An exposed β-strand poses a double chemical problem for a binder: its backbone needs hydrogen-bond partners in the right register, and the side chains around it need a complementary surface. The target here, an ABM domain-containing protein from Pseudomonas, presented such a strand beside a helical stretch bearing both greasy and charged residues. Nothing was measured at the bench, and every structure and outcome below was computed.

Target sequence: MSSTASNSIRIRAAQGRADELGEHLNQLLATLRQAPGCLGYELRRDHLDPQRWSVHGQWRSAAEMQAHFNLPAAQGFIDLLARRLACALDFDH

Starting minibinder, 75 residues: NRLIILIEIKVFNPNGERARVAVTAYVRIGKNPVLTFRYEGEVGSKEELIDRKFQEFVDKILKPIRKIIVEVLGN

This is the structural model for those sequences.
Amino acid sequence: MSSTASNSIRIRAAQGRADELGEHLNQLLATLRQAPGCLGYELRRDHLDPQRWSVHGQWRSAAEMQAHFNLPAAQGFIDLLARRLACALDFDH
Amino acid sequence: NRLIILIEIKVFNPNGERARVAVTAYVRIGKNPVLTFRYEGEVGSKEELIDRKFQEFVDKILKPIRKIIVEVLGN
Repeated sequence: MSSTASNSIRIRAAQGRADELGEHLNQLLATLRQAPGCLGYELRRDHLDPQRWSVHGQWRSAAEMQAHFNLPAAQGFIDLLARRLACALDFDH
Repeated sequence: NRLIILIEIKVFNPNGERARVAVTAYVRIGKNPVLTFRYEGEVGSKEELIDRKFQEFVDKILKPIRKIIVEVLGN
């Protein structure tokens, strides 16, 4: 049985803040990549809609990925909404 | 399956003395809505007042949303 896991999050920037959102996401992901079991996080900007960013994480195990969302990751992504950098979050699970 | 969070902010009369803001938060899992919040308030005419009013709503909007994220993705 495979034990590796992945997550995808699509993030829509608040109007006029797509560049600033990308900068903040780079800083957030630098921190989140240090989580136990994290094999990497990739950040990409949508070519067809530059107001959209996506992040893709790879994890050694589903349990470590789930623990990551029980700890600071949920707050990190919520802070994008709180700071009005983003207006939508879309978690693929 | 998808967990989707959308926050919509509408500002009425943004150049006037009595600007108002409406904040609506929608949360759904797949096609099923699980949470809807709506708050309205008068914010005055300054951009800083709009930001301050949004921060007053943040705990009411984002605390239940954070709980849903943890329940869906952390378990």

In the starting model, the binder's first strand paired with the target's, with binder Leu3, Ile5 and Ile7 making backbone hydrogen bonds to target Phe91, Leu89 and Cys87. The binder's helix lay alongside, reaching from target Arg84 to target Phe69. Each step mutated the running best and was compared with it, and only mutations that improved on it were carried forward.

## Step 1: R66F

Binder Arg66, in the helix, hydrogen-bonded to target Gln75. Against the target, the R66F variant was predicted to perform far worse than the running best. The new ring lay against target Phe69, Ile78 and Phe91, but the hydrogen bond disappeared, and binder Ile65 and Ile69 lost contact with target Ile78 and Ala74, respectively. The ring may have competed for space that its neighbours already used.

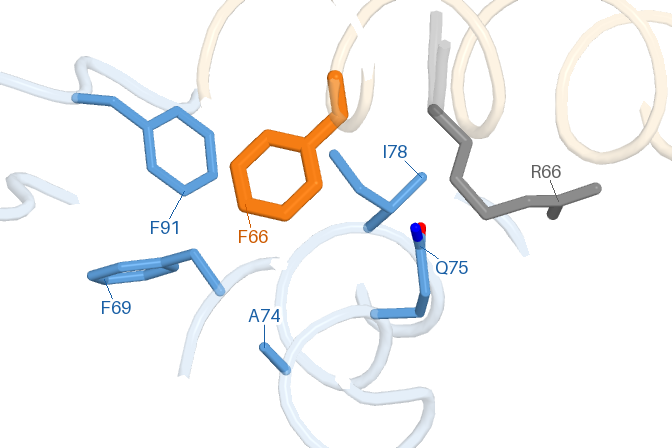
R66F with target Phe69, Gln75, Ile78 and Phe91, showing the old side chain in gray, the new one in orange and target residues in blue. Here and below, any dashes link polar atoms that lie close in one sampled model; the description keeps to bonds found in a majority of the models.

## Step 2: I50Y

Binder Ile50, early in the helix, only grazed target Arg84. The model's output for I50Y was essentially unaltered binding. The tyrosine hydrogen-bonded to Arg84, while binder Asp51 lost its salt bridge to that residue, so one polar interaction probably just replaced another.

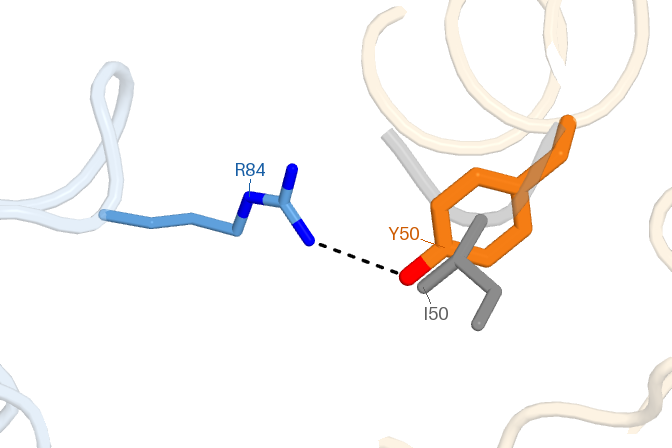
I50Y beside target Arg84.

## Step 3: V58L

Val58, in the binder's helix, rested against target Ala82. When V58L was introduced into the running best, predicted binding improved, and the mutation was kept. Leucine retained Ala82 and also reached target Arg84, which gained hydrogen bonds with binder Asp51 and Gln55 while losing its packing against binder Phe54. The longer side chain plausibly helped seat the arginine among its polar partners.

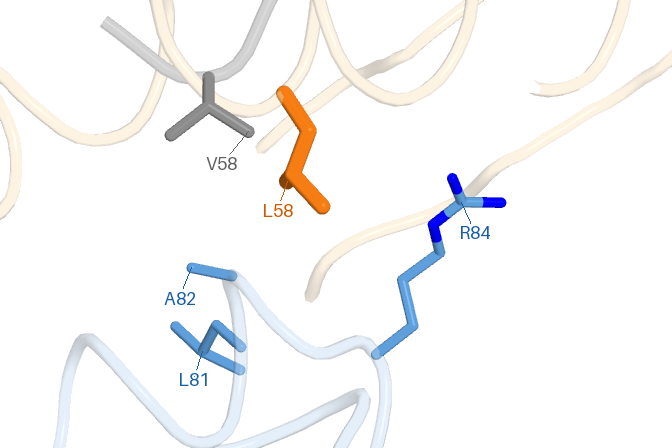
V58L with target Leu81, Ala82 and Arg84.

## Step 4: D51E

Asp51, in the binder's helix, now held target Arg84 through a salt bridge and a backbone hydrogen bond. Were the binder to take on D51E, the expected result would be a loss of binding strength. Glutamate kept the salt bridge and lay against Arg84, but the backbone bond vanished, as did the arginine's contacts with binder Ile9, Gln55 and Leu58. With charge unchanged, the extra methylene likely disturbed the geometry of this cluster.

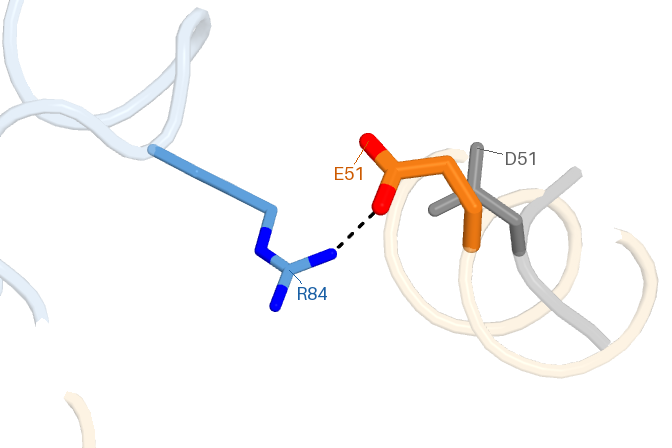
D51E next to target Arg84.

## Step 5: I69K

Binder Ile69, late in the helix, nestled among target Ala74, Ile78 and Phe91. When introduced into this binder, I69K severely impaired modelled binding. Lysine still touched Ile78 and Phe91 and hydrogen-bonded to the backbone of target Phe69, but gave up Ala74. That bond probably could not repay the cost of stripping water from a charged group in such nonpolar surroundings.

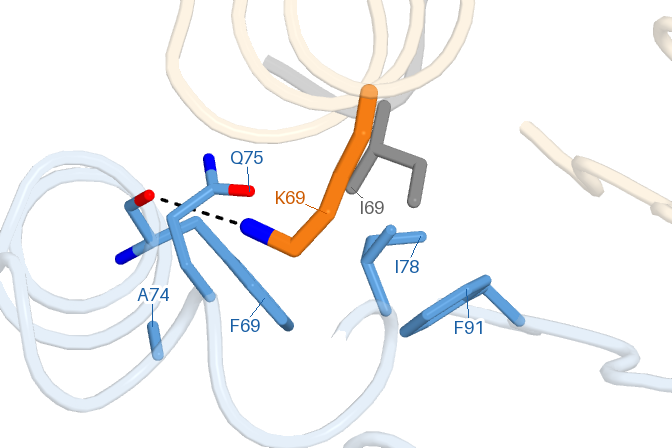
I69K among target Phe69, Ala74, Ile78 and Phe91.

## Step 6: L3M and L6G

In the binder's first strand, Leu3 met target Phe91 through both backbone and side chain, whereas Leu6 only brushed target Cys87 and Ala88. Swapping in L3M and L6G was predicted to leave a much weaker binder. Methionine preserved the Phe91 contacts, and glycine remained marginal to the interface. Glycine's flexibility may have destabilized the strand, but neither mutation was tested alone.

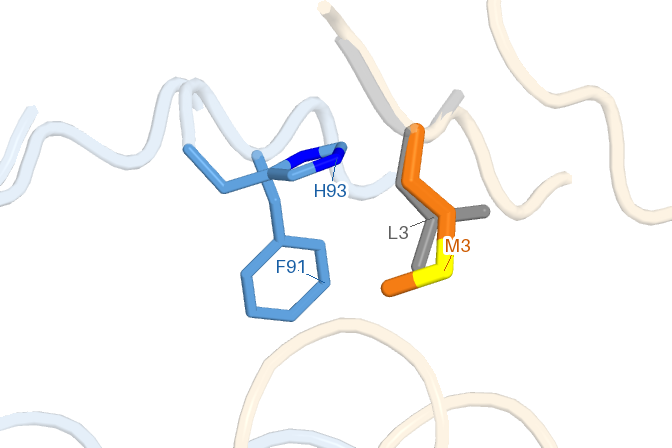
L3M with target Phe91 and His93.

## Step 7: R2H

Arg2, at the start of the binder's strand, formed a salt bridge with target Asp90 and touched Asp92, but sat near the like charge of target Arg10. The R2H variant was computed to perform on par with the running best. Histidine hydrogen-bonded to Asp90 and lay against both aspartates. Relief from repulsion may have offset the lost salt bridge.

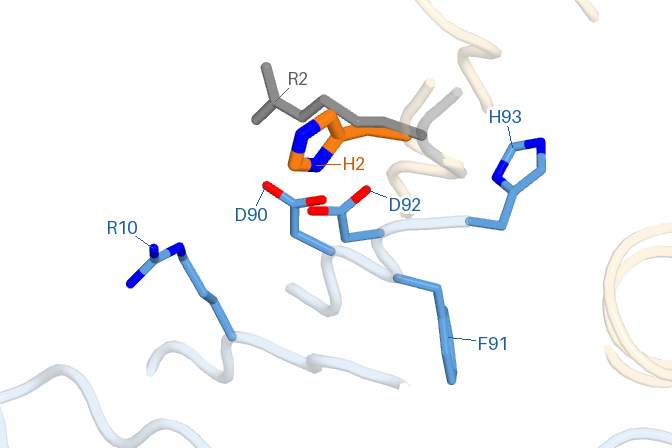
R2H near target Arg10, Asp90 and Asp92.

## Step 8: L73W

Leu73, at the end of the binder's helix, contacted target Phe69, Phe91 and His93. For L73W, the model returned sharply impaired binding. Tryptophan touched the same residues, yet far along the helix, binder Asp51, Gln55 and Leu58 lost contacts with target Arg84. The bulky indole may have shifted how the whole helix sat.

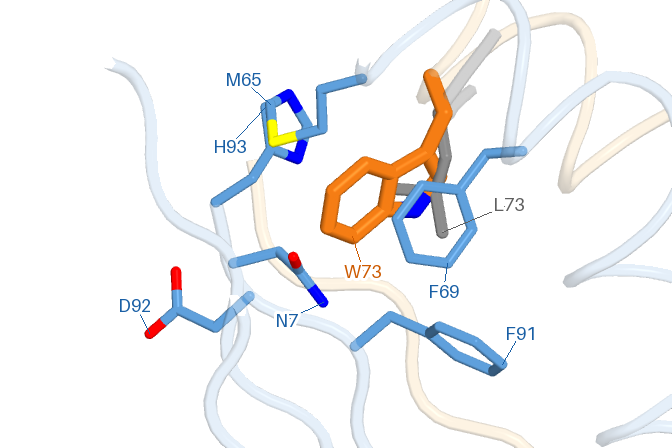
L73W with target Met65, Phe69, Phe91 and His93.

## Step 9: R2T and N75Q

Binder Arg2 still engaged target Asp90 and Asp92, while the binder's terminal Asn75 scarcely reached target Gln66. When R2T and N75Q entered the running best, predicted binding declined steeply. Threonine kept only the Asp92 contact, glutamine stayed peripheral, and several contacts with target Arg84 disappeared. Losing Asp90, which histidine had retained, may have mattered in this design, but the two mutations' effects could not be separated.

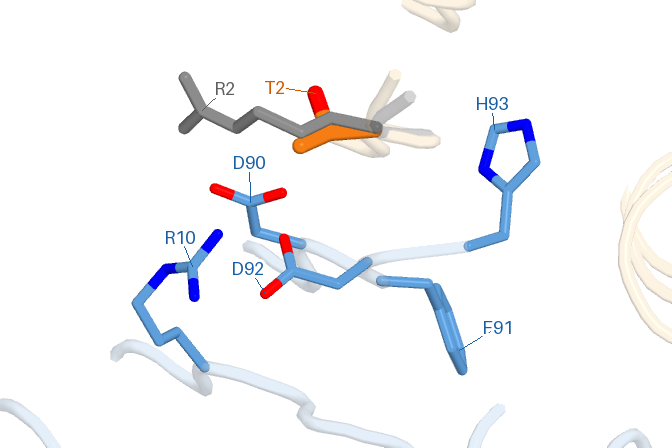
R2T near target Arg10, Asp90 and Asp92.

## Step 10: G74N

Binder Gly74, just beyond the helix, made only glancing contact with target Gln66, Phe69 and Asn70. Taking on G74N would, by the prediction, bring a large loss of binding. Asparagine added hydrogen bonds with Gln66 and Asn70, but contacts around target Arg84 again fell away. Glycine may have allowed a helix ending that asparagine could not match, although the local contacts did not explain the result.

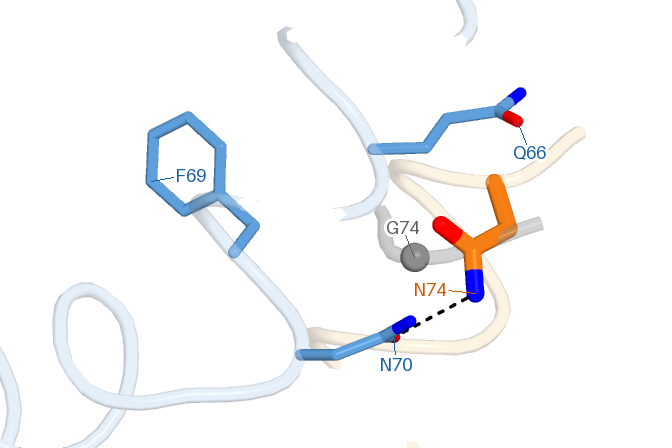
G74N with target Gln66, Phe69 and Asn70.

## Step 11: A22R and F54A

Ala22, in the binder's second strand, had no consistent target contact, and Phe54, in its helix, now only skimmed target Arg84. Introduced together, A22R and F54A improved computed binding, and both were carried forward. Neither new side chain added a contact, and the only gain was a distant backbone hydrogen bond between binder Asn1 and target His93. The benefit may have arisen within the binder's own fold, and neither mutation could be credited alone.

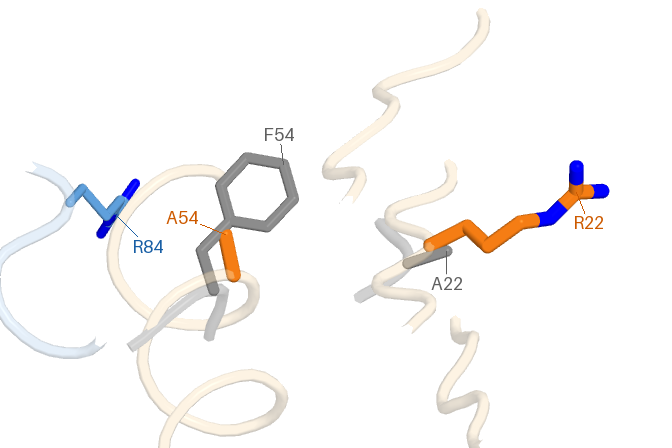
F54A and A22R, with target Arg84.

## Step 12: N75S

Binder Asn75 remained at the fringe of the site, just within reach of target Gln66. Swapping in N75S was predicted to leave an equally good binder. Serine made only faint contact with target Gln66 and Asn70, consistent with a loose chain end that contributed little.

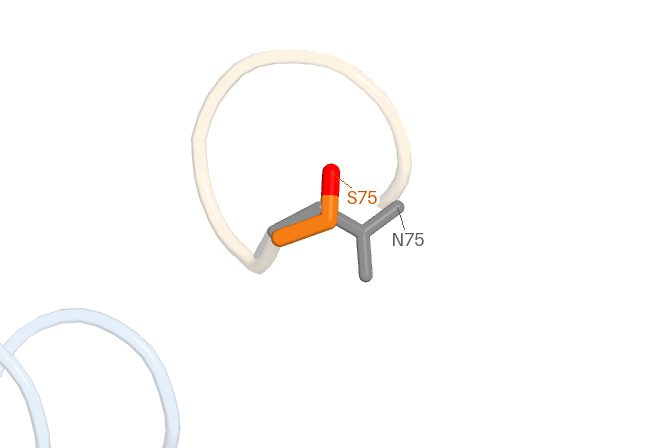
N75S, with no target residue near enough to be drawn.

## Step 13: I69F

Binder Ile69 still occupied the patch formed by target Ala74, Ile78 and Phe91. Against the target, the I69F variant was predicted to outperform the running best, and it was kept. Phenylalanine retained those partners and added target Phe69 and Phe77. Nearby, binder Arg66 gained a salt bridge with target Asp79, although a few contacts elsewhere were lost. Taken with the lysine result, this suggested a hydrophobic pocket with room that an aromatic ring could fill.

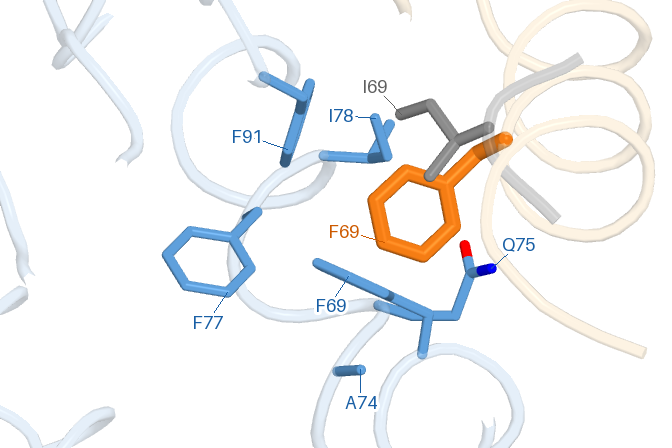
I69F among target Phe69, Ala74, Phe77, Ile78 and Phe91.

## Step 14: N75E

The binder's terminal Asn75 again had only a tenuous contact with target Gln66. The model indicated roughly unchanged binding for N75E. Glutamate hovered near target Gln66 and Asn70, where its charge probably stayed surrounded by water.

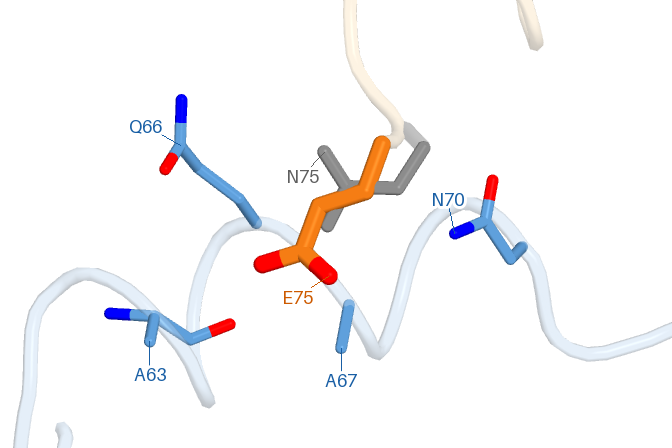
N75E with target Ala63, Gln66, Ala67 and Asn70.

## Step 15: R2N

By now binder Arg2 had changed partners, making a backbone hydrogen bond with target Phe91 and leaning on target His93. When R2N was introduced, predicted binding held steady. Asparagine exchanged those contacts for one with target Asp92, suggesting that this design depended little on the arginine.

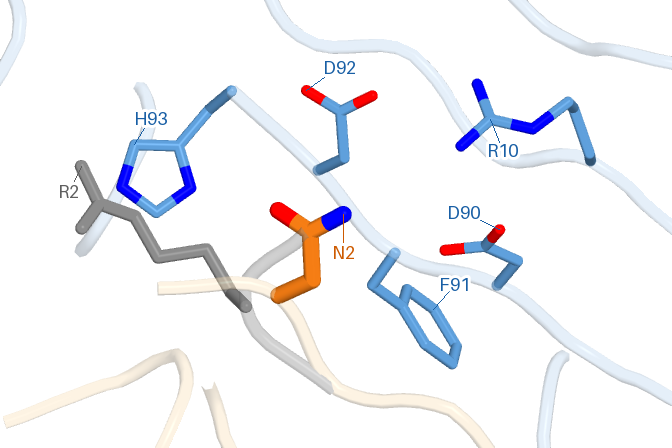
R2N with target Asp90, Phe91, Asp92 and His93.

## Step 16: N1W

Asn1, at the binder's amino terminus, hydrogen-bonded to target Asp90. Were the binder to adopt N1W, no real change in binding would be expected. Tryptophan spread across target Met65, Phe69, Phe91, Asp92 and His93. Extra contact at a mobile terminus may have been offset by the lost hydrogen bond or the cost of holding that end still.

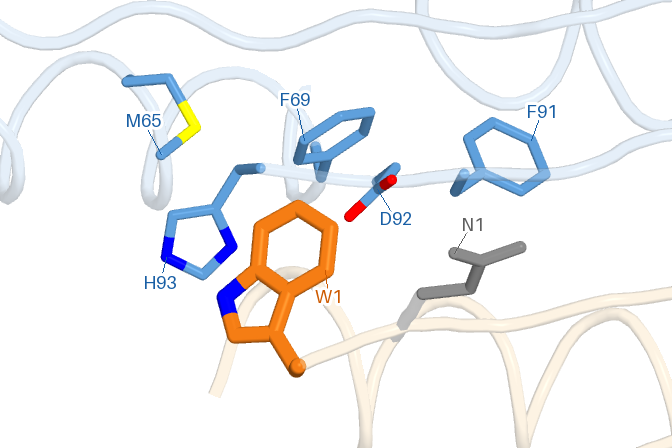
N1W with target Met65, Phe69, Phe91 and His93, the old binder laid onto the new pose.

## Step 17: I5E and L58F

Ile5, in the binder's strand, paired with the backbone of target Leu89 and touched target Leu81, while Leu58, in its helix, contacted target Ala82 and Arg84. Introduced together, I5E and L58F greatly impaired predicted binding. The variant could not be placed reliably on the target, so its contacts were unknown. A buried charge at position 5, crowding at position 58, or both could have been responsible.

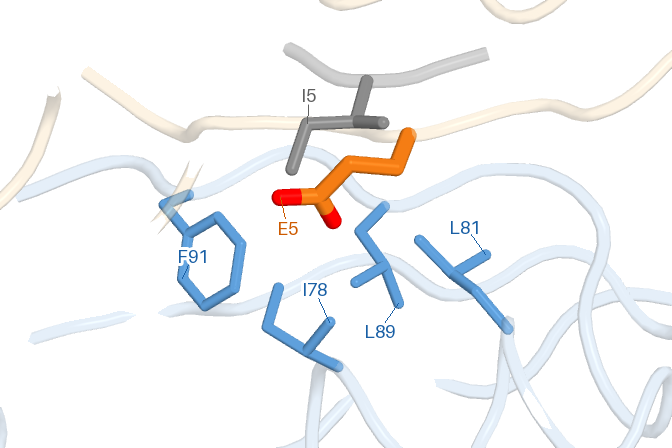
I5E with target Ile78, Leu81, Leu89 and Phe91, the variant laid onto the earlier design's pose.

## The resulting design

The best design overall carried A22R, F54A, V58L and I69F. It had a confidently modelled interface and was predicted to bind far better than the start.

Its sequence: NRLIILIEIKVFNPNGERARVRVTAYVRIGKNPVLTFRYEGEVGSKEELIDRKAQEFLDKILKPIRKIFVEVLGN

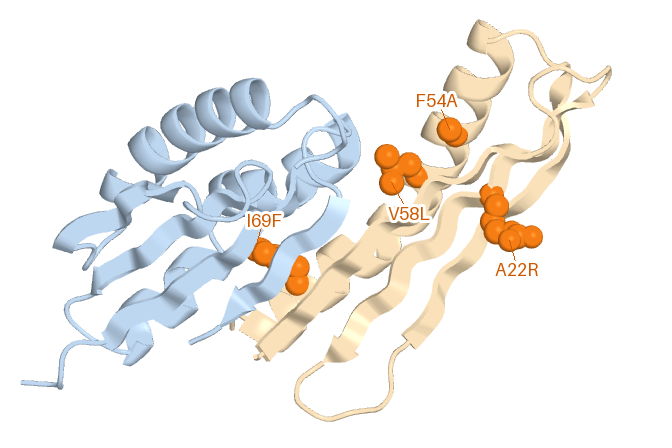
The whole final complex, with the target in pale blue, the binder in pale orange and the side chains that differ from the start as orange spheres.

The predictions favored a binder that paired its strand with target Cys87 through Phe91 and covered the adjoining surface with nonpolar side chains: binder Leu3 against target Phe91, and binder Ile5, Ile7 and Leu62 against target Leu81. Along the binder's helix, they favored phenylalanine at 69 for the hydrophobic pocket, leucine at 73 beside it, and arginine at 66 facing target Gln75 and Asp79. Target Arg84 was best served by a short acid at binder position 51 and leucine at 58, with Gln55 alongside. Contacts in this cluster were lost in many of the poorer variants.

The predictions argued against charge at binder position 69, aromatic bulk at 66 or 73, a longer acid at 51 and asparagine in place of Gly74. Glycine or an inward-facing charge in the pairing strand also looked risky, though each was tested only alongside another mutation. Binder positions 1, 2 and 75 tolerated every single mutation tried without benefit, but threonine at 2 combined with glutamine at 75 was strongly disfavored.